# Mutating a minibinder against bacterial alanine racemase

The target is bacterial alanine racemase, possibly a single domain of it: MAYITLDKQKLKNNFEVLNDFFDKQGIHWSIVTKILCGNKKYLEVLLDLGVTNCSDSRTSNLKIIKSINPNARTLYIKPPAKGVIEEVVQYADVSLNSDITTIKMLSEEAKKQQKIHQVIIMIDLGELREGL

The starting minibinder has 94 residues: MKELVRKLSVEPAVEFDDGGSIFILSFAFLVNSKEQVKKAIKWMEELAEYSLELLKERGYDYEVEMEVEVGKSLDGSYAALIEIIFTKKDSSSQ

Here is the predicted structure of the unmutated complex.
Amino acid sequence: MAYITLDKQKLKNNFEVLNDFFDKQGIHWSIVTKILCGNKKYLEVLLDLGVTNCSDSRTSNLKIIKSINPNARTLYIKPPAKGVIEEVVQYADVSLNSDITTIKMLSEEAKKQQKIHQVIIMIDLGELREGL
Amino acid sequence: MKELVRKLSVEPAVEFDDGGSIFILSFAFLVNSKEQVKKAIKWMEELAEYSLELLKERGYDYEVEMEVEVGKSLDGSYAALIEIIFTKKDSSSQ
């Protein structure tokens, strides 16, 4: 039998150190929560620390995050499958995408739900390099 | 970045009952320029390097690798998803 334990003091310390560093640099960042496996109790600990930006690959986890803090900004970190488009628009503010057909489906669903859903298009790392 | 890593508890805050042979630090950055993406990647490379040094100093023998995915929003902003993977080495000296 496997189980997960949370060290709240390590989590608190590391969040505060990293957040202070990135805030001083003017960099927005989010914690990827997928290792917590949708455990509401652990997600509550994280959000009680003042985390406001969360990323996950499961819509059910983003739903739990929004139920704890409706103002949390959520990112869906994999290209949405067609079967989850409704849930992605409902529970994620932003999604990662690589396919125009999916983006069109997200756009139509966002209109239906009367929501703004931001789309990030995955790019080749070569596009970051200038010159040769 | 060395000073920042010295303030971190580099052992995982979440443990599995098998003693944690692999742990992953995952970050998503939302930034406004290519330059900020490159800076975030460089910072995560340094975080990985200095964390490995600190773990070794504390008697742990890990390997580290980093995976990066980058995306661009229609409004010209960028996202970088960076995972730093620490794996305990299989020591040949026992």

The target site spans helical residues such as N14, V17, F21 and L128, strand residues such as T5, S30 and I121, and neighbouring loops. All structures and binding changes described here come from a computational model, not from measurement.

Each trial mutates the best design so far, called the reference, and is compared with it. The first reference is the starting design, for which the model finds no reliable binding position.

## Trial 1: K72→E

The predicted affinity class for K72→E is unaltered. The mutation reverses a charge in the binder's third strand, and E72 makes a backbone hydrogen bond with target I121. Such a bond needs no particular side chain, and its appearance brings no advantage. The starting design remains the reference.

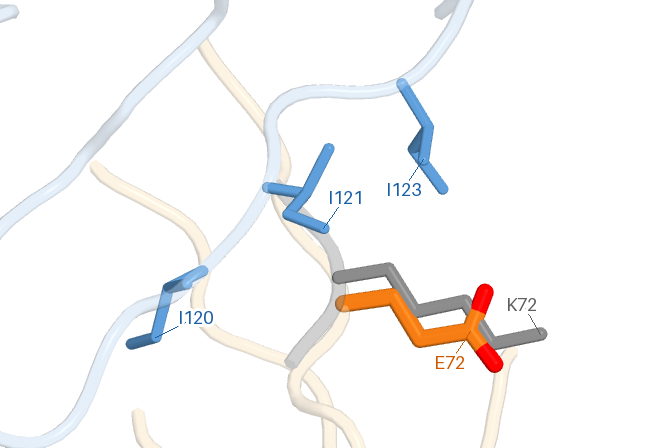
K72→E near target I120, I121 and I123, with the old side chain gray, the new one orange and target residues blue. The close-ups each come from a single predicted structure, whose polar contacts are dashed; the text goes by what most predictions agree on, which may be fewer bonds.

## Trial 2: E15→D/Y78→F

With E15→D/Y78→F, predicted affinity matches the reference. An acidic side chain in the binder's first strand is shortened, and an aromatic ring in the fourth loses its hydroxyl. The binder still has no dependable placement, so there are no contacts to interpret. Neither mutation is kept.

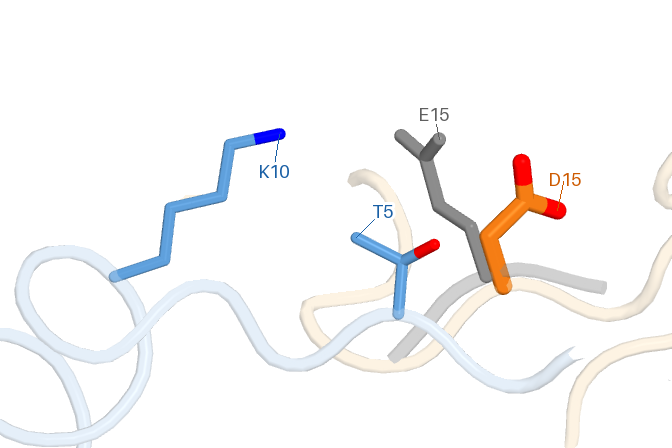
E15→D with target T5 and K10.

## Trial 3: D17→L

The model says D17→L leaves binding about where it was. The new leucine, in a binder loop, rests against target Y3 and T5 and forms a backbone hydrogen bond with Y3. Replacing a charge with a hydrocarbon here is evidently not enough, and the reference stands.

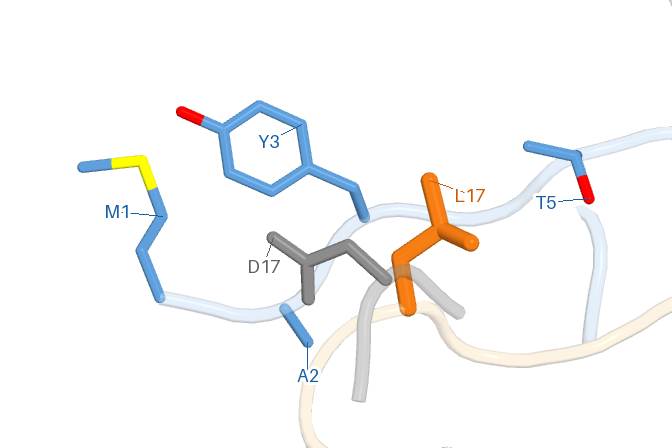
D17→L with target M1, A2, Y3 and T5.

## Trial 4: V70→A/L74→M

The V70→A/L74→M variant is expected to bind about as well as the reference. In the binder's third strand, the smaller A70 touches target L125 and hydrogen-bonds backbone to backbone with target I123. The flexible M74, in the following loop, only grazes target V119. The pair is set aside.

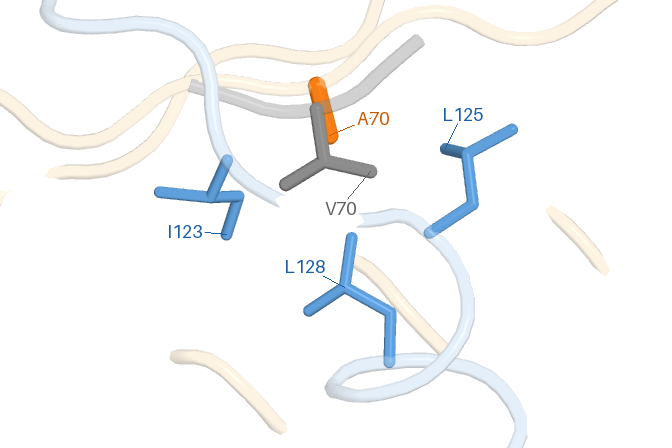
V70→A with target I123, L125 and L128.

## Trial 5: A13→I

In terms of predicted binding, A13→I is an improvement over the reference. Where the alanine design had no reliable placement, binder I13 lies against target K10, L11 and N14, and its backbone hydrogen-bonds with that of target D7. The larger, branched side chain probably anchors this loop against the target helix, where leucine and the hydrocarbon stem of lysine offer nonpolar surface. This variant becomes the reference.

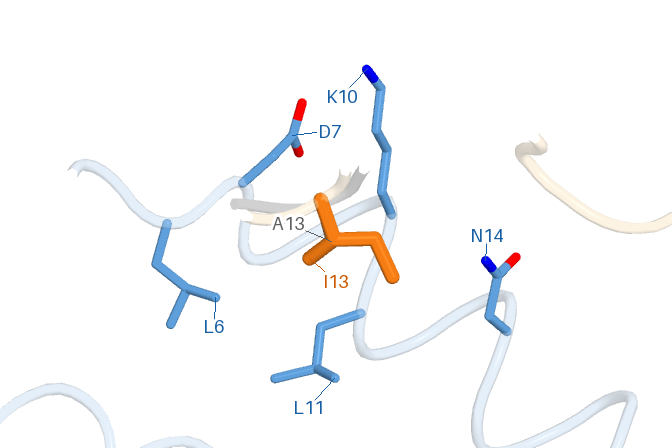
A13→I with target L6, D7, K10, L11 and N14.

## Trial 6: K72→E

On the new reference, the predicted affinity class for K72→E is again unaltered. Lysine and glutamate make the same backbone hydrogen bond with target I121, which suggests that charge matters little here. Elsewhere, binder I41 and S73 meet target L132 and I120, respectively, while binder V37 leaves target L128. K72 stays.

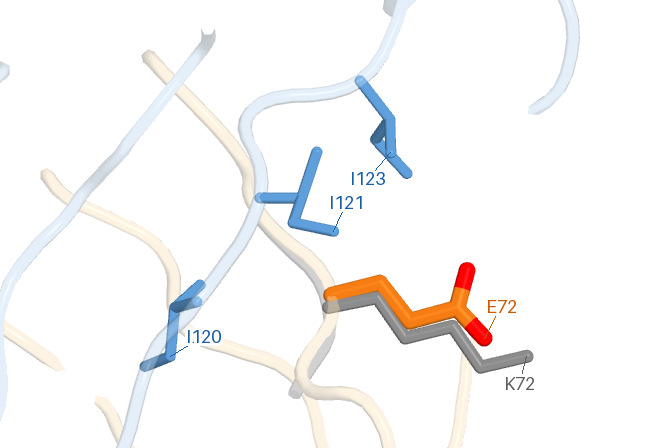
K72→E with target I120, I121 and I123.

## Trial 7: L8→Y/K34→Q

For L8→Y/K34→Q, predicted affinity decreases relative to the reference. Binder L8, in a loop, nestles against target N14, V17 and L18; tyrosine keeps N14 and L18 but misses V17. In the binder's second helix, Q34 touches target L128 just as K34 does.

A flat ring may fit the first site poorly, or the lysine's charge may be missed; the trial cannot separate the two. New contacts from binder E11 to target K10 and binder V70 to target L128 do not compensate. Both mutations are discarded.

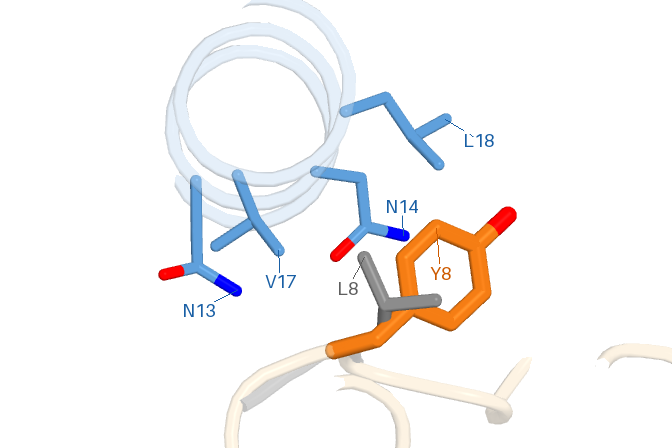
L8→Y with target N13, N14, V17 and L18.

## Trial 8: D17→L/S26→Y

The model says D17→L/S26→Y leaves the strength of the interface intact. Binder L17 retains the packing and backbone hydrogen bond with target Y3 but lets go of target A2. In the second strand, Y26 keeps the serine's contact with target V32 and also reaches target I77, while binder L81 meets target L96. The added hydrophobic surface yields no net gain, and the reference is unchanged.

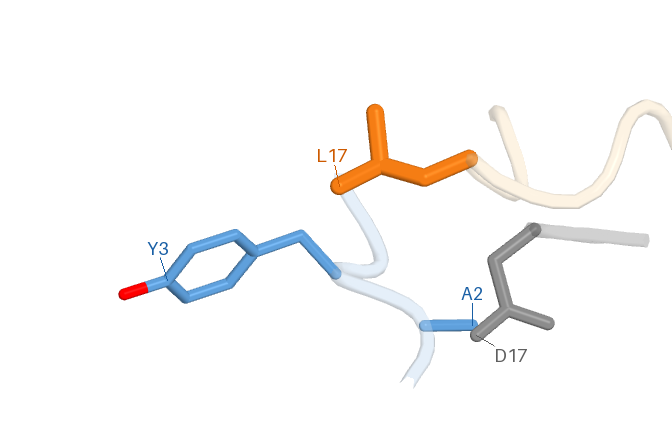
D17→L with target A2 and Y3.

## Trial 9: W43→F

The W43→F variant is predicted to be less able to bind the target. From the binder's second helix, tryptophan covers target F21, F22, Q25 and I27. Phenylalanine keeps F21 and F22 and picks up L18, but loses Q25 and I27; binder M44 also leaves target F22.

The broad indole probably spans this largely hydrophobic patch better than a single ring. A new backbone bond from binder S26 to target V32 and a salt bridge from binder E11 to target K10 do not offset the loss. W43 is retained.

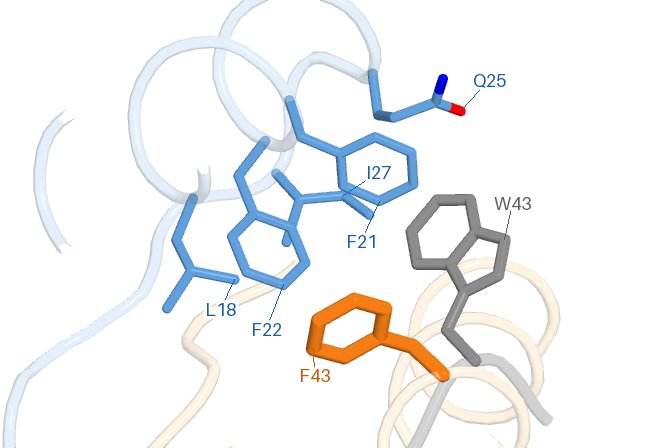
W43→F with target L18, F21, F22, Q25 and I27.

## Trial 10: E35→S

In terms of predicted binding, E35→S is neither a gain nor a loss. This position in the binder's second helix has no persistent target contact with either side chain, which plausibly explains why removing the charge matters so little. The mutation is not kept.

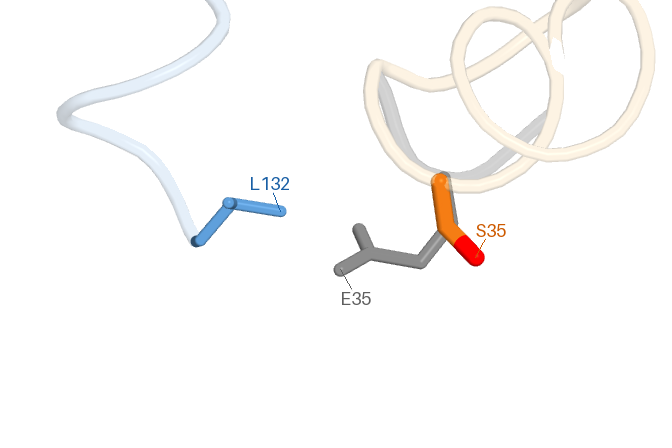
E35→S with target L132.

## Trial 11: L8→S

The predicted affinity class for L8→S is compromised. Binder L8 sits against target N14, V17 and L18, whereas serine merely brushes N13 and N14. A small polar group seems unable to cover the nonpolar face of this helix. Binder L4 gains target L18, but binder P12 loses its hydrogen bond to target K10, and binder V14 leaves target I35. The reference stands.

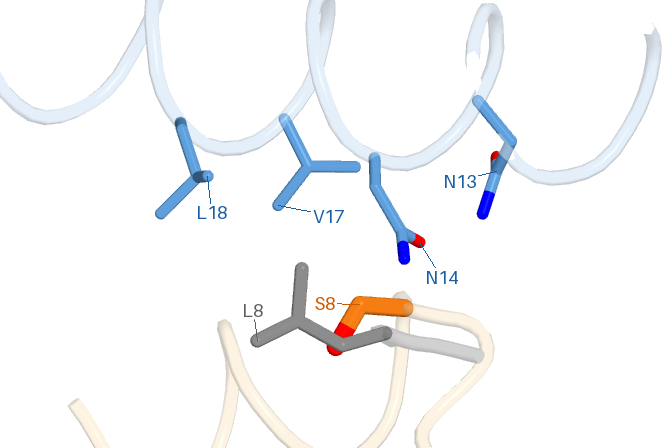
L8→S with target N13, N14, V17 and L18.

## Trial 12: L4→F

With L4→F, predicted affinity falls below the reference. In the binder's first helix, leucine contacts target V17 and F21; phenylalanine keeps both and adds L18. However, binder M1 leaves target F21, so the rigid ring may be displacing the start of the helix. The salt bridge from binder E11 to target K10 reappears, again without rescuing the variant. L4 stays.

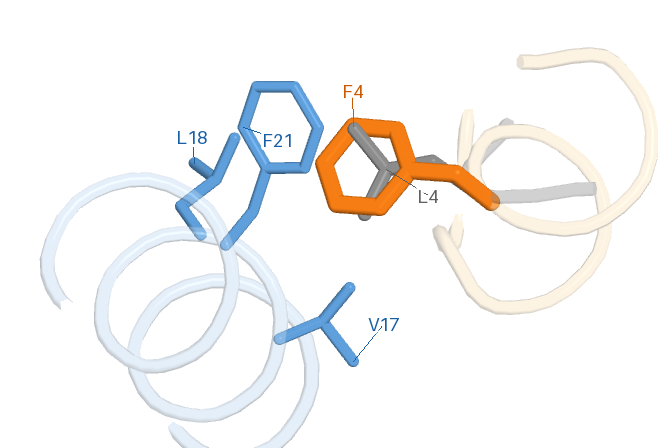
L4→F with target V17, L18 and F21.

## Trial 13: S9→Q

The model says S9→Q weakens the interface. Both residues in this binder loop touch target K10 and hydrogen-bond through their backbone to target N14, and glutamine also reaches target N13. Binder E11 pairs with target K10, while binder V14 loses target I35. The local contacts do not explain the decline, though the longer side chain may shift the loop. The mutation is dropped.

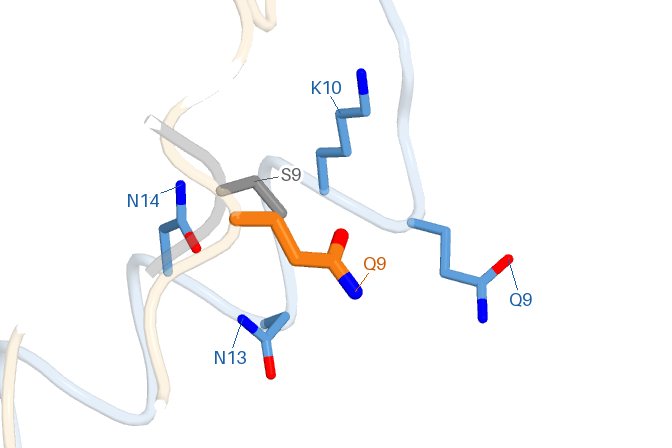
Binder S9→Q with target Q9, K10, N13 and N14.

## Trial 14: L25→K

The L25→K variant is predicted to be far better able to bind the target. Neither side chain at this position in the binder's second strand touches the target consistently, so contacts cannot account for the gain. An indirect effect is possible: lysine might favor a strand orientation that presents its neighbours more effectively. This variant, carrying A13→I and L25→K, becomes the reference.

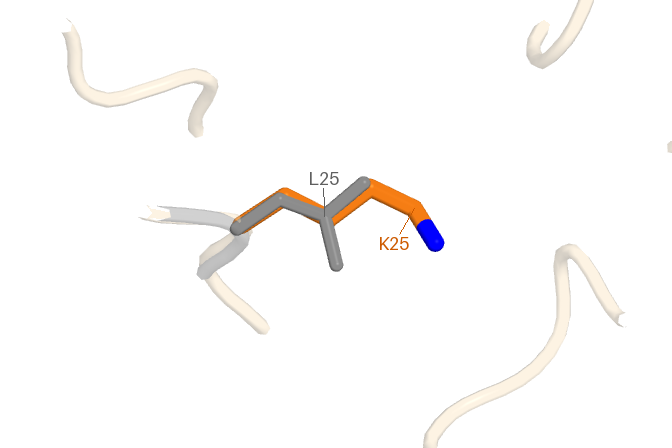
L25→K, with no target residue close enough to be drawn.

## Trial 15: G71→D

In terms of predicted binding, G71→D is a large step backward. Glycine in the binder's third strand lightly touches target I120, I121, M122 and I123; aspartate presses on M122 alone. Binder L74 gains target I121, but binder K38, V68 and E69 lose target L128, L125 and M122, respectively.

Having no side chain, glycine probably lets the strand lie close to this hydrophobic stretch, where aspartate adds both bulk and a charge that is costly to bury. G71 is retained.

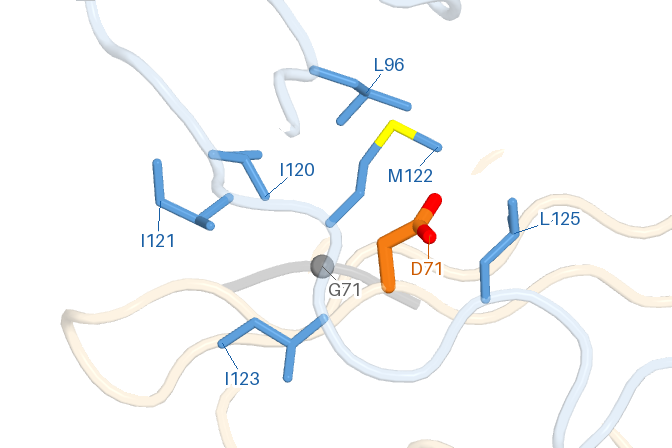
G71→D with target L96, I120, I121, M122, I123 and L125.

## Trial 16: E69→R

The predicted affinity class for E69→R is unaltered. Both long side chains reach from the binder's third strand to target M122, and arginine adds a hydrogen bond to the backbone of target I77. Other contacts shift, with binder A28 gaining target S30 and binder P12 losing its bond to target K10. Either charge appears acceptable, and the reference is unchanged.

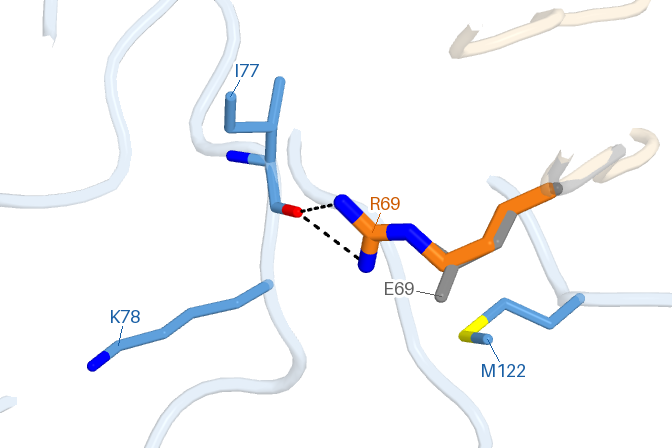
E69→R with target I77, K78 and M122.

## Trial 17: L8→I/S77→T

For L8→I/S77→T, predicted affinity increases relative to the reference. Binder I8 keeps target N14 and V17 but gives up L18. Position 77, in the binder's fourth strand, makes no lasting target contact as serine or threonine. Binder F16, A28 and L30 gain target C37, S30 and H28, respectively, while binder P12 loses its bond to target K10.

Isoleucine preserves the V17 contact that tyrosine and serine lose, and threonine generally favors strands, but neither mutation can be credited alone. Both enter the reference.

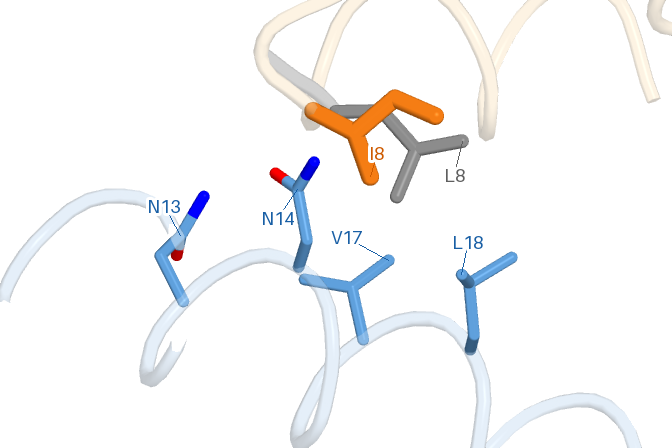
L8→I with target N13, N14, V17 and L18.

## Trial 18: F16→K/V31→L

The model says F16→K/V31→L leaves binding essentially intact. In the binder's first strand, F16 contacts target I4, I35 and C37, whereas lysine keeps only I4. In the second strand, L31 touches target I27 as valine does. Binder A28 and L30 lose their packing against target S30 and H28. The contacts do not explain why these losses are tolerated. The pair is not adopted.

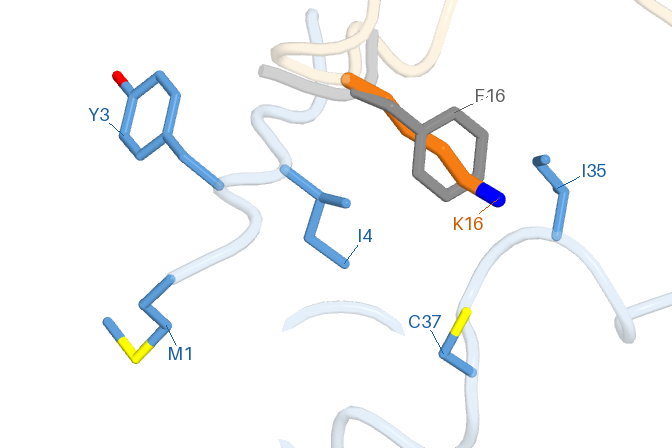
F16→K with target M1, Y3, I4, I35 and C37.

## Trial 19: D17→E

The D17→E variant is expected to be just as able to bind the target. Glutamate keeps the packing and backbone pairing with target Y3 but loses the aspartate's additional hydrogen bond to that residue's backbone. Binder F16 gains target A2. As with leucine, the main chain seems to matter more than the side chain here. D17 stays.

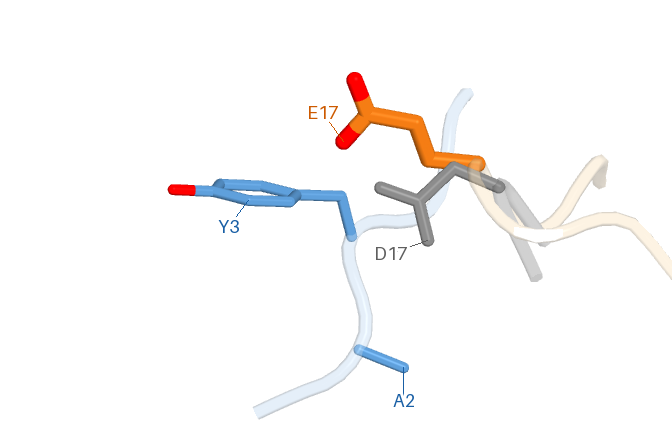
D17→E with target A2 and Y3.

## The final design and what the target favors

The best design carries L8→I/A13→I/L25→K/S77→T: MKELVRKISVEPIVEFDDGGSIFIKSFAFLVNSKEQVKKAIKWMEELAEYSLELLKERGYDYEVEMEVEVGKSLDGTYAALIEIIFTKKDSSSQ

It is predicted to bind far better than the starting design, and its interface is modelled with confidence.

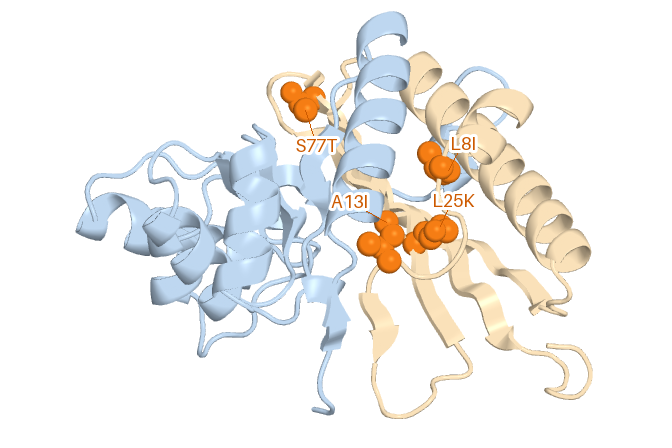
The final complex, with the target pale blue, the binder pale orange and side chains that differ from the start as orange spheres.

The predictions favor well-fitted hydrophobic side chains along the target helical surface from K10 to Q25. Binder position 13 prefers isoleucine to alanine, position 4 prefers leucine to phenylalanine, and position 8 appears to need a branched aliphatic residue that reaches target V17. The broad ring of binder W43 suits target F21, F22, Q25 and I27.

Backbone hydrogen bonds hold other parts of the modelled interface: binder E15 and D17 pair with target T5 and Y3, binder A28 and L30 with target S30 and H28, and binder V70 and K72 with target I123 and I121. Binder positions 17, 69 and 72 tolerate the substitutions tried, but position 71 strongly favors glycine over aspartate. Lysine at binder position 25 brings a large predicted gain without steady target contact.

The predictions argue against shrinking binder W43, placing serine at position 8, enlarging L4 or S9, and adding charged bulk at G71. Extra contacts alone are a poor guide, since several variants gain them and are still predicted to bind less well.